# Designing a minibinder for a CatB-related O-acetyltransferase

A lone tyrosine sits among leucines, isoleucines and lysines on a helical patch of our target, a CatB-related O-acetyltransferase from Negativicutes. What should a 68-residue minibinder offer such a surface?

Target sequence: MNLQEKYEVSTKDVLLASAIHTIKGSRTCPDFIYKYSLKKYGHKDNLARYYTEKYSNIPVGKYTWGYRYVRDDIIKSIGSYCSIAIDQLVVPNGHRIDYVSTWNSEIDYPDMKPYVHSTIIGNDVWIGARSIILDNVTIGDGAVIGSGSIITKDVPPYAVVVGANKIIKYRFPDEIIQKLLLMKWWEWDDDKIRESYHLFHDPIKFVDTYSGDMKNGY

Starting binder sequence: GEEEEREDERIMAIYFLEAMRIAIQRWGPGNPEAHATADAYQDALDRGVHVTFDDMERAFDELLEALA

A model of the two together, with the target as the first chain:
């Protein structure tokens, strides 16, 4: 499936994105495309997500807000229904501290992992303002990152993290979390998701009502 | 509304014209993007979208800033 089909954008809008990229050269989505995409495609934000994958090689899931605030070189992918606040700093971890020197300009570090496109942000993730996120981490589905947090290692699904990767709670009991991860409601058709909004305030009833819609471990 | 949509169409026509000019300069008049953006610009003119001489000068000034 080509990107135009994947993001369901018109041929005219594909050309618009290409034209603006030719003029500005920006790998990140320009303000005009962002504003135009919201007007034409609503919160699904099809064209700005298309532009981001086309020119930054970062897939962005539907209805995610704020993906423009994360650095594109380190990010591998961003899921659906995320809320990403301003002033994010995504940084590489490119120095050894167990060698004689931390300086690496002329030193081959045999165990260094590539940082480009190495960090994954899952689905339904909320990232508060002014967080620091290292390379080579996965922020699991449903996780919450408190403002000003420093994320140095993976965040489990539905964990609430503050400070230096400190998990202070999980959003739900484990059995509810496991059911939500099997259901993957963020992958449902838009109409089904909208029909389920009335249960979003009641996770137990939501899971009970839709338990027959679970993806079989896939 | 209708006024915002008309302004968006005018801005898009200016972008297509500017991209066409840049594509010709960089890659030559046979470049596929130059042809596609020229067609999109002409289609906008055929629909009655108005691009003024001042609009064209502004687009050219923006190109000069981008190249600096």
């Amino acid at each position: 499936m080509n990107l135009q089909e994947k993001y369901e954008v018109s041929t005219k809008d594909v050309l618009l994105a290409s034209a603006i990229h030719t003029i500005k050269g920006s790998r990140t989505c320009p303000d005009f495309i962002y504003k135009y995409s919201l007007k034409k495609y609503g919160h699904k934000d099809n064209l700005a997500r298309y532009y981001t994958e086309k020119y930054s090689n970062i897939p962005v899931g539907k209805y995610t807000w704020g993906y423009r605030y994360v650095r594109d070189d380190i990010i591998k992918s961003i899921g659906s229904y995320c809320s990403i606040a301003i002033d994010q700093l995504v940084v590489p971890n490119g120095h050894r501290i167990d060698y004689v020197s931390t300086w690496n300009s002329e030193i081959d570090y045999p165990d260094m992992k590539p940082y480009v496109h190495s960090t994954i942000i899952g689905n339904d993730v909320w990232i508060g303002a002014r967080s620091i996120i290292l390379d080579n981490v996965t922020i699991g589905d449903g996780a919450v990152i408190g403002s000003g947090s420093i994320i140095t290692k993976d965040v489990p699904p539905y964990a609430v993290v503050v400070g230096a990767n400190k998990i202070i709670k999980y959003r739900f009991p484990d059995e509810i979390i496991q059911k939500l991860l099997l259901m993957k409601w963020w992958e449902w058709d838009d109409d089904k998701i909208r029909e389920s909004y009335h249960l979003f305030h009641d996770p137990i009833k939501f899971v009970d009502t839709y338990s027959g819609d679970m993806k079989n471990g896939y | 509304g209708e006024e915002e949509e008309r302004e968006d169409e005018r801005i898009m026509a200016i972008y297509f014209l500017e991209a066409m000019r840049i594509a010709i300069q960089r890659w030559g008049p046979g470049n596929p993007e130059a042809h596609a953006t020229a067609d999109a610009y002409q289609d906008a003119l055929d629909r009655g979208v108005h691009v003024t001489f001042d609009d064209m000068e502004r687009a050219f000034d923006e190109l000069l800033e981008a190249l600096a």

Every structure and outcome here is computed, and none has been confirmed by experiment. Each variant adds one mutation to the best design so far, called the parent, and is compared with it.

## 1. T37S

Binder T37 lies in helix 2, and its contacts are unknown because the starting design cannot be placed reliably on the target. Would T37S, which removes a methyl group, make predicted binding worse or better?

Worse. The variant has no reliable placement either, so contacts cannot explain the result.

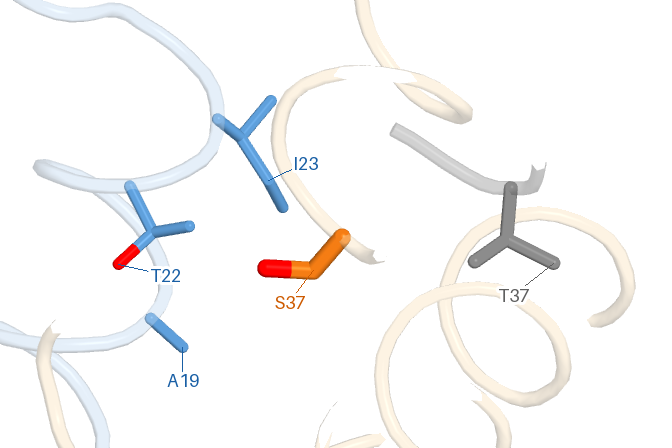
T37S near target A19, T22 and I23, with the old binder laid onto the new pose, the old side chain in gray, the new one in orange and target residues in blue. In every panel, a dashed line is a polar contact in that particular model; some don't hold up in repeat predictions, and the text doesn't count them.

## 2. T37L

The same threonine, its partners still unknown, now becomes a larger, wholly nonpolar leucine. Does T37L sacrifice predicted binding strength?

Yes, strength is lost. The binder's position remains uncertain, and so does the reason. The starting design stays the parent.

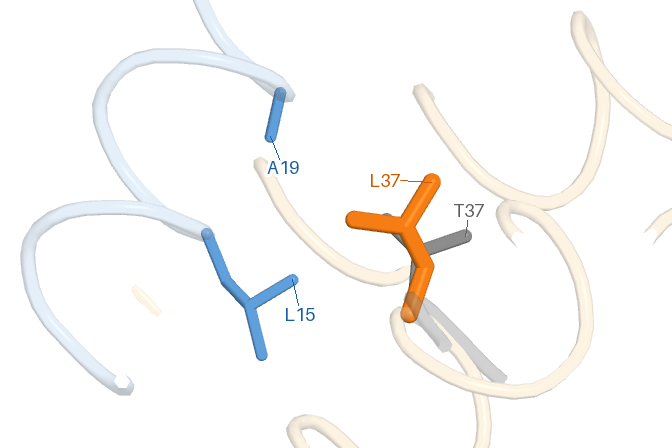
T37L with target L15 and A19.

## 3. R58D

Binder R58, in helix 3, likewise has no contacts we can trust. Aspartate reverses its charge. Honestly, is R58D bad news for binding?

No, it is good news: predicted binding rises, and the binder now takes a definite position. D58 makes no lasting contact with the target, so any benefit is probably indirect. Charges act at a distance, and a more negative binder may suit this lysine-rich site. R58D is carried forward.

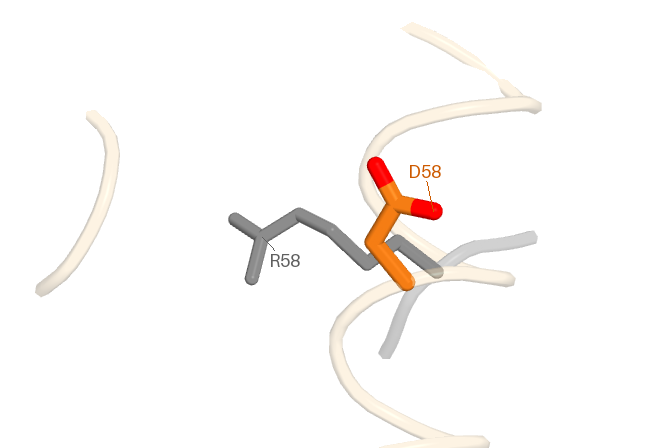
R58D, with no target residue close enough to be drawn.

## 4. Y15L

Binder Y15, in helix 1, rests against target I20, I23 and F32. Leucine offers these nonpolar neighbors a smaller side chain with no ring. In principle, would Y15L make a worse binder or a better one?

A far worse one, by prediction. The variant can no longer be placed with confidence. The broad tyrosine ring probably spans a surface that leucine cannot cover, and the parent keeps it.

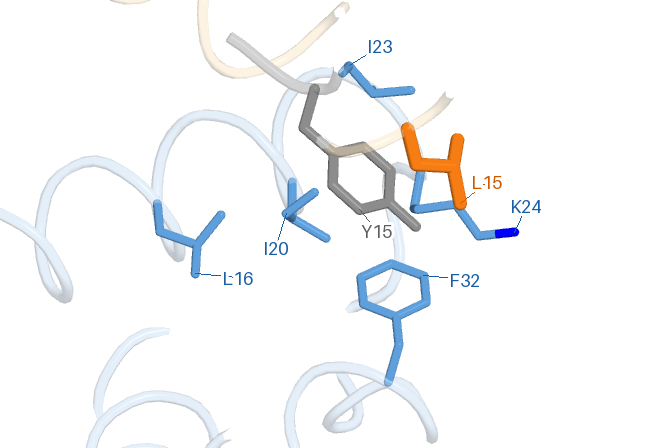
Y15L with target L16, I20, I23, K24 and F32.

## 5. A68Q

Binder A68 ends the chain in a loop and has no steady partner on the target. Does A68Q, with its longer, polar side chain, cost binding strength?

No, predicted strength is about the same. Glutamine finds no partner either, which probably explains the indifference. The mutation is not kept.

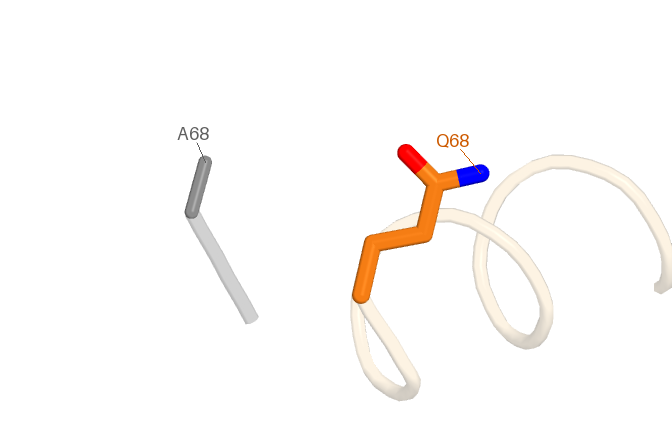
A68Q, with the old binder laid onto the new pose and no target residue near enough to show.

## 6. L63V

Binder L63, in helix 3, only grazes target I23. Valine is shorter and branches closer to the backbone. Frankly, does L63V spell trouble for binding?

No, computed binding improves. V63 has no steady target contact, but binder R26 in helix 1 gains a hydrogen bond to the backbone of target T22. The smaller side chain may let the binder's helices settle differently against the target. L63V joins R58D in the parent.

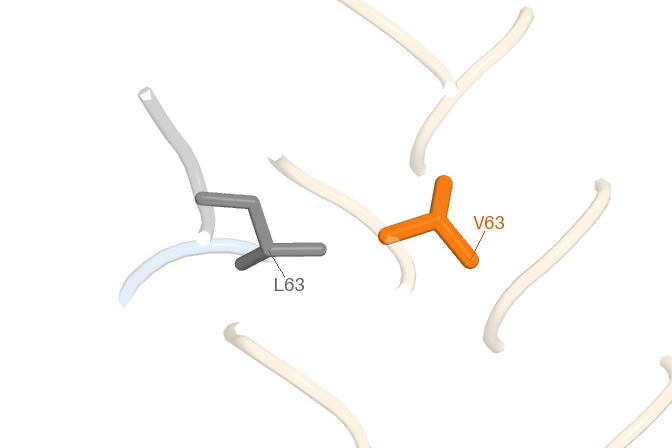
L63V, with the old binder overlaid on the new pose and no target residue close enough to be drawn.

## 7. M12V

Binder M12, in helix 1, nestles against target L16, F32 and Y36. If M12V swaps its long, flexible chain for a compact one, is modelled binding worse or better?

Neither, to any real degree. V12 keeps target L16 and F32 but loses Y36. Meanwhile binder Y15 picks up target L16, and binder F16 picks up target K12. These gains may offset the shorter reach. The parent retains methionine.

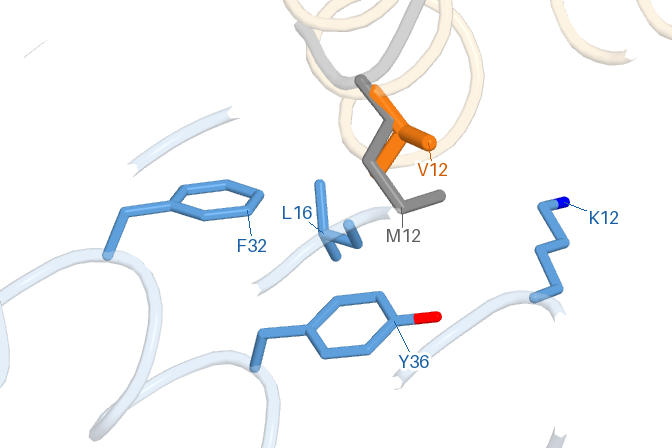
M12V with target K12, L16, F32 and Y36.

## 8. D8L

Binder D8, in helix 1, forms a salt bridge with target K39. Leucine has a similar branched shape but no charge. Does D8L give up binding strength?

No, predicted strength improves greatly. L8 lies against target K35 and Y36, and the binder shifts. Binder E5 takes over from E4 in pairing with target K39, and binder Y15 reaches target K24. Binder F16 leaves target L15 and A19 and meets Y36.

A lysine carries a long hydrocarbon stem beneath its charge, so K35 and the Y36 ring plausibly form a nonpolar ledge that suits leucine, while K39 still has an acidic partner. The wider rearrangement may contribute too. D8L is carried forward.

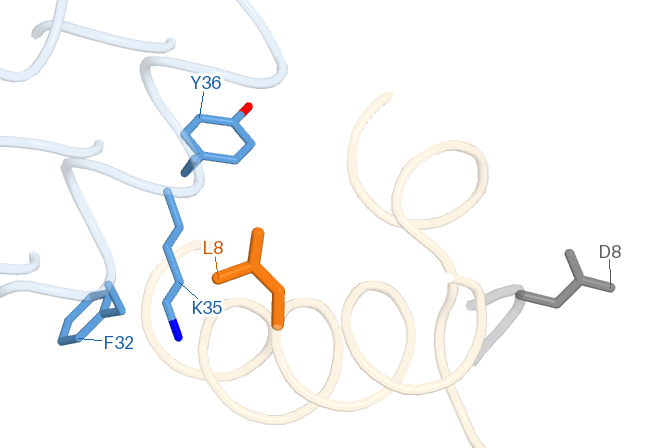
D8L with target F32, K35 and Y36, the old binder laid onto the new pose.

## 9. D61W

Binder D61, in helix 3, makes a salt bridge with target K12. Tryptophan replaces the charge with a large ring system, of a kind that can lie along a lysine. Realistically, is D61W bad news?

Yes, predicted binding suffers badly, and no dependable arrangement of the complex emerges. The lost charge pair, the added bulk or both could be responsible. D61 stays.

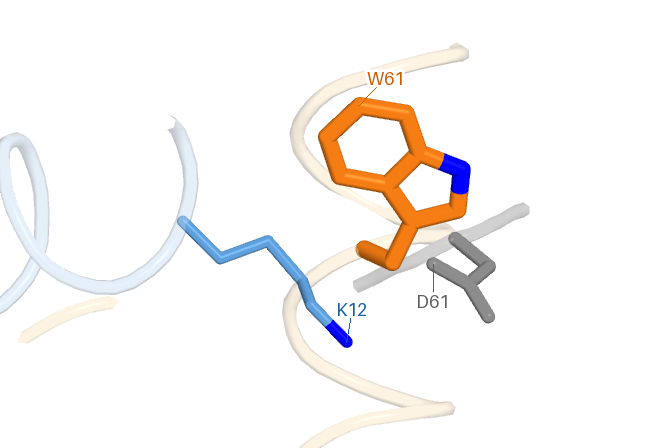
D61W with target K12.

## 10. D55Q

Binder D55, another aspartate in helix 3, has no consistent contact with the target. Would neutralizing it through D55Q weaken or strengthen predicted binding?

Neither: the variant is about level with the parent, which is retained. Q55 also stays free of the target. Compared with position 61, this suggests that an acid without a direct partner is easier to replace.

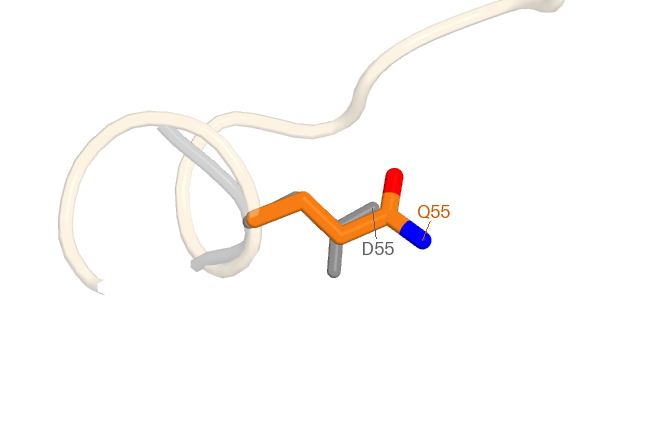
D55Q, with no target residue near enough to show.

## 11. L8E

Binder L8 leans on target K35 and Y36. Glutamate brings a negative charge to that lysine, with more reach than aspartate. Does L8E sacrifice binding strength?

Yes, a great deal of predicted strength is lost. E8 does form a salt bridge with target K35, and it touches both that residue and F32. Binder Y15 gains target I33, and binder E57 hydrogen-bonds to target Y36, but binder M12 and A19 both lose target L16.

An exposed salt bridge competes with water and may be poor compensation for lost nonpolar packing. Both acids tried here rank far below leucine, which stays.

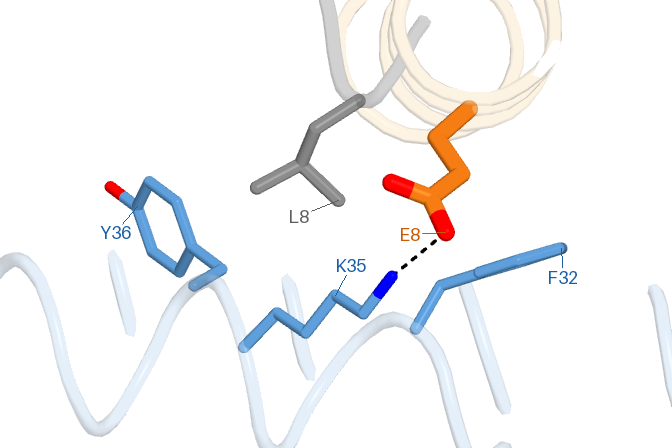
L8E with target F32, K35 and Y36.

## 12. F60M

Binder F60, in helix 3, presses against target K12 and L15. Methionine is also nonpolar, but slimmer and more flexible. In plain terms, is F60M bad news for binding?

No, the prediction is neutral. M60 touches the same target residues, while binder E57 gains a hydrogen bond to target Y36 and binder A19 loses target L16. A sizable nonpolar side chain seems sufficient here, with or without a ring. The parent keeps F60.

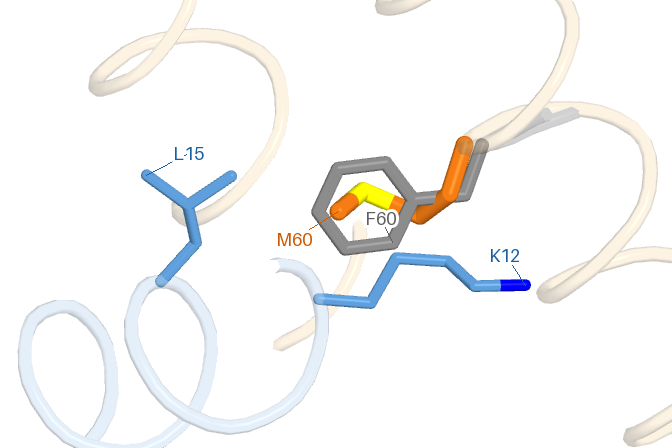
F60M with target K12 and L15.

## 13. E18L

Binder E18, in helix 1, is a charged residue lying against nonpolar target A19 and I23. Suppose E18L gives them a nonpolar partner: would binding be worse or better?

Far worse, as modelled. The binder loses its well-defined position, leaving no contacts to explain why. Perhaps glutamate packs with its stem while its charged tip favors water or the site's positive charge. E18 stays.

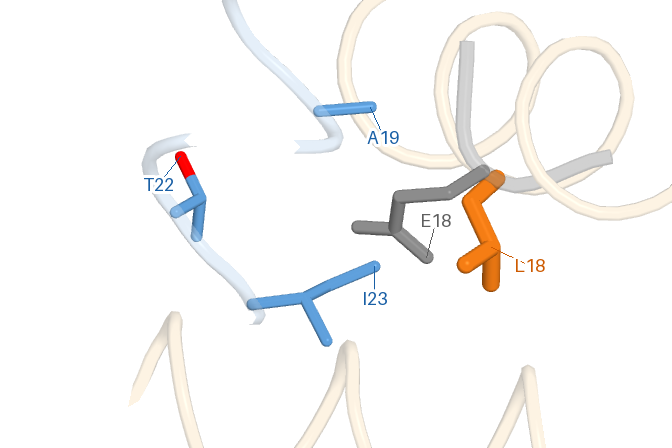
E18L with target A19, T22 and I23.

## 14. E18Y

Binder E18, still against target A19 and I23, now becomes tyrosine, which combines a flat ring with a polar tip. Does E18Y cost binding strength?

Yes, the predicted cost is large. Y18 keeps target I23 but loses target A19. Both replacements are bulkier than glutamate and uncharged, so shape, charge or both may matter. The parent is unchanged.

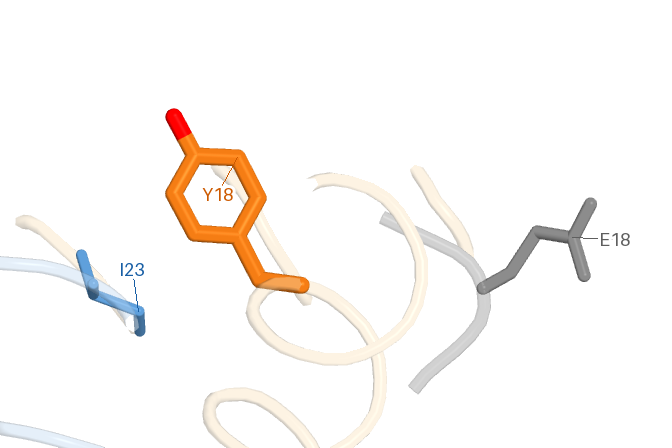
E18Y with target I23, the old binder overlaid on the new pose.

## 15. R26V

In the current parent, binder R26 in helix 1 only brushes target L15. Valine puts a short, nonpolar side chain in its place. Candidly, is R26V bad news for binding?

Yes, computed binding falls sharply. V26 makes no steady target contact, binder I22 loses target S18, and binder A23 loses target L15. A new salt bridge from binder E57 to target K40 evidently does not compensate.

Arginine may help seat this end of helix 1, and valine, which is less comfortable in helices, may disturb it. R26 is retained.

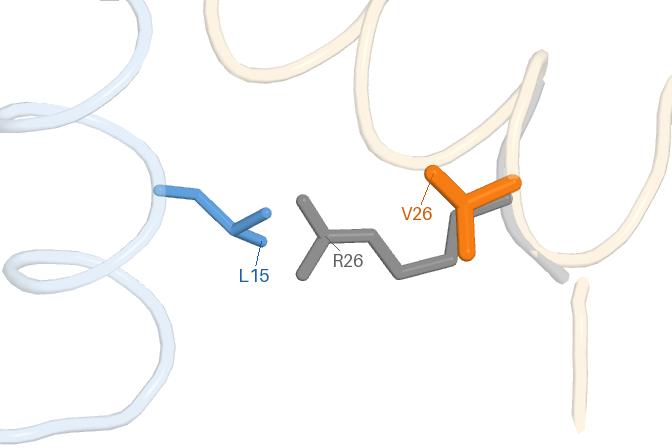
R26V with target L15.

## 16. A68Q

Binder A68 still lacks a steady target contact now that the parent also carries L63V and D8L. In this setting, would A68Q make predicted binding worse or better?

Neither worse nor better. Q68 again holds on to nothing on the target, consistent with a chain end outside the interface. Alanine stays.

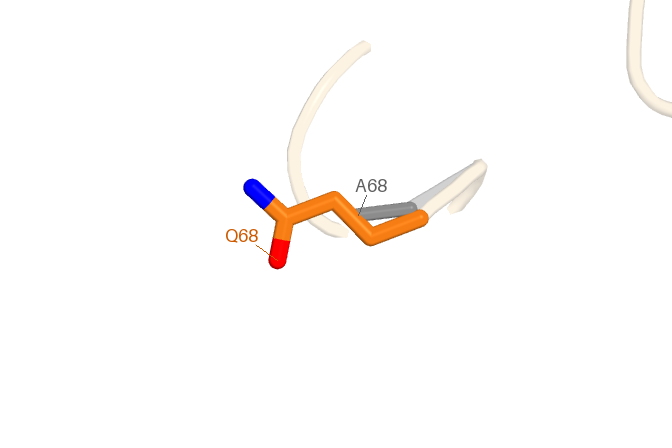
A68Q, with no target residue close enough to be drawn.

## 17. L8F

Binder L8 sits against target K35 and Y36. Phenylalanine keeps the position nonpolar and adds an aromatic ring. Does L8F sacrifice binding strength?

Yes, predicted strength drops, though less than with glutamate. F8 keeps target K35 and Y36 and adds F32. Binder E57 gains a hydrogen bond to target Y36, but binder A19 loses target L16. The larger ring may keep helix 1 from seating as snugly, although that same contact is lost harmlessly with F60M, so the contacts leave the cause open. L8 stays.

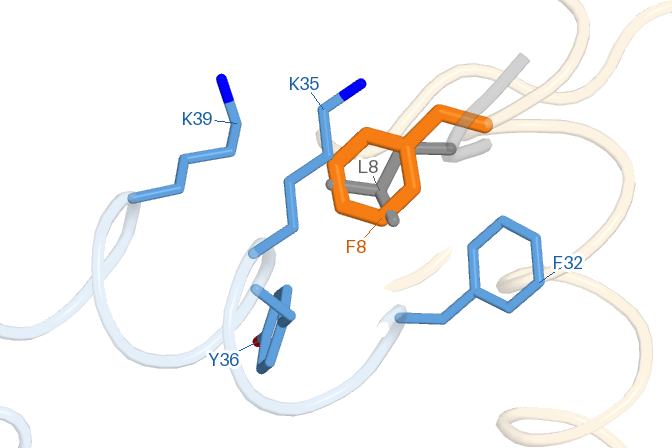
L8F with target F32, K35, Y36 and K39.

## 18. F16L

Binder F16, in helix 1, lies against target L16 and Y36. Leucine preserves its nonpolar character in a smaller shape. Honestly, is F16L bad news for binding?

Yes, predicted binding suffers greatly. The new leucine only skims target L16 and no longer reaches Y36, and binder A19 also loses target L16. The ring's reach is probably needed to bridge those target residues. The parent keeps F16.

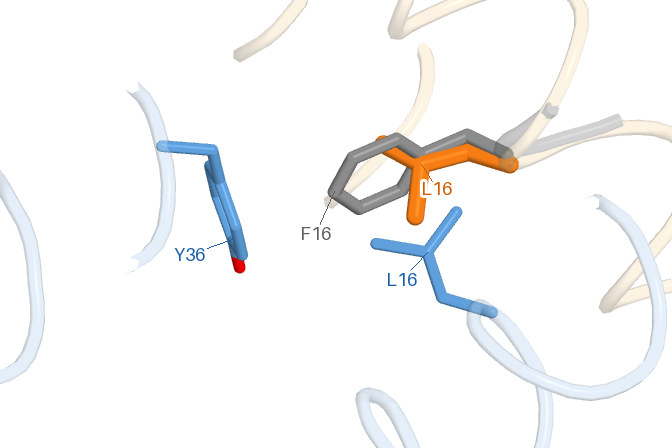
F16L with target L16 and Y36.

## The best design and what the target wants

The best design is D8L/R58D/L63V. It is predicted to bind far better than the start, and its interface is modelled with confidence.

Final binder sequence: GEEEERELERIMAIYFLEAMRIAIQRWGPGNPEAHATADAYQDALDRGVHVTFDDMEDAFDEVLEALA

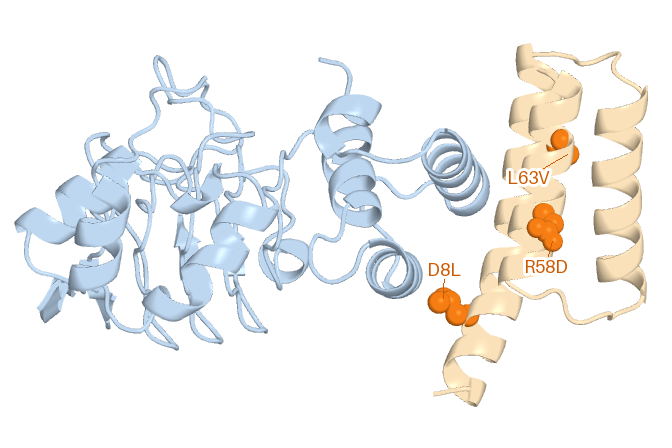
The whole final complex, with the target in pale blue, the binder in pale orange and the side chains of D8L/R58D/L63V as orange spheres.

The predictions favor a binder whose first helix presents a closely fitted, mostly nonpolar face. Aromatic rings suit its center, with binder Y15 covering target I20, I23, K24 and F32, and binder F16 bridging target L16 and Y36. At position 8, leucine suits target K35 and Y36 better than an acid or phenylalanine, while position 12 accepts methionine or valine. Glutamate is preferred at 18 and arginine at 26. Binder I11, A19, I22, A23 and W27 complete this face, though no variant tests them.

In helix 3, the predictions favor phenylalanine or methionine at 60, against target K12 and L15, and they prefer aspartate at 58 and valine at 63 despite their lack of steady target contact. Binder F53 and L64, both untested, add packing. Acids meet the lysines at either end of the site: binder E57 and D61 pair with target K12, and binder E5 with target K39. Positions 55 and 68 tolerate glutamine.

The predictions argue against shrinking the binder's rings at 15 and 16 to leucine, replacing E18 or D61 with bulky neutral residues, and cutting R26 down to valine. They also warn against judging a mutation by a new salt bridge or an extra contact, since the fit of the whole helix appears to matter more.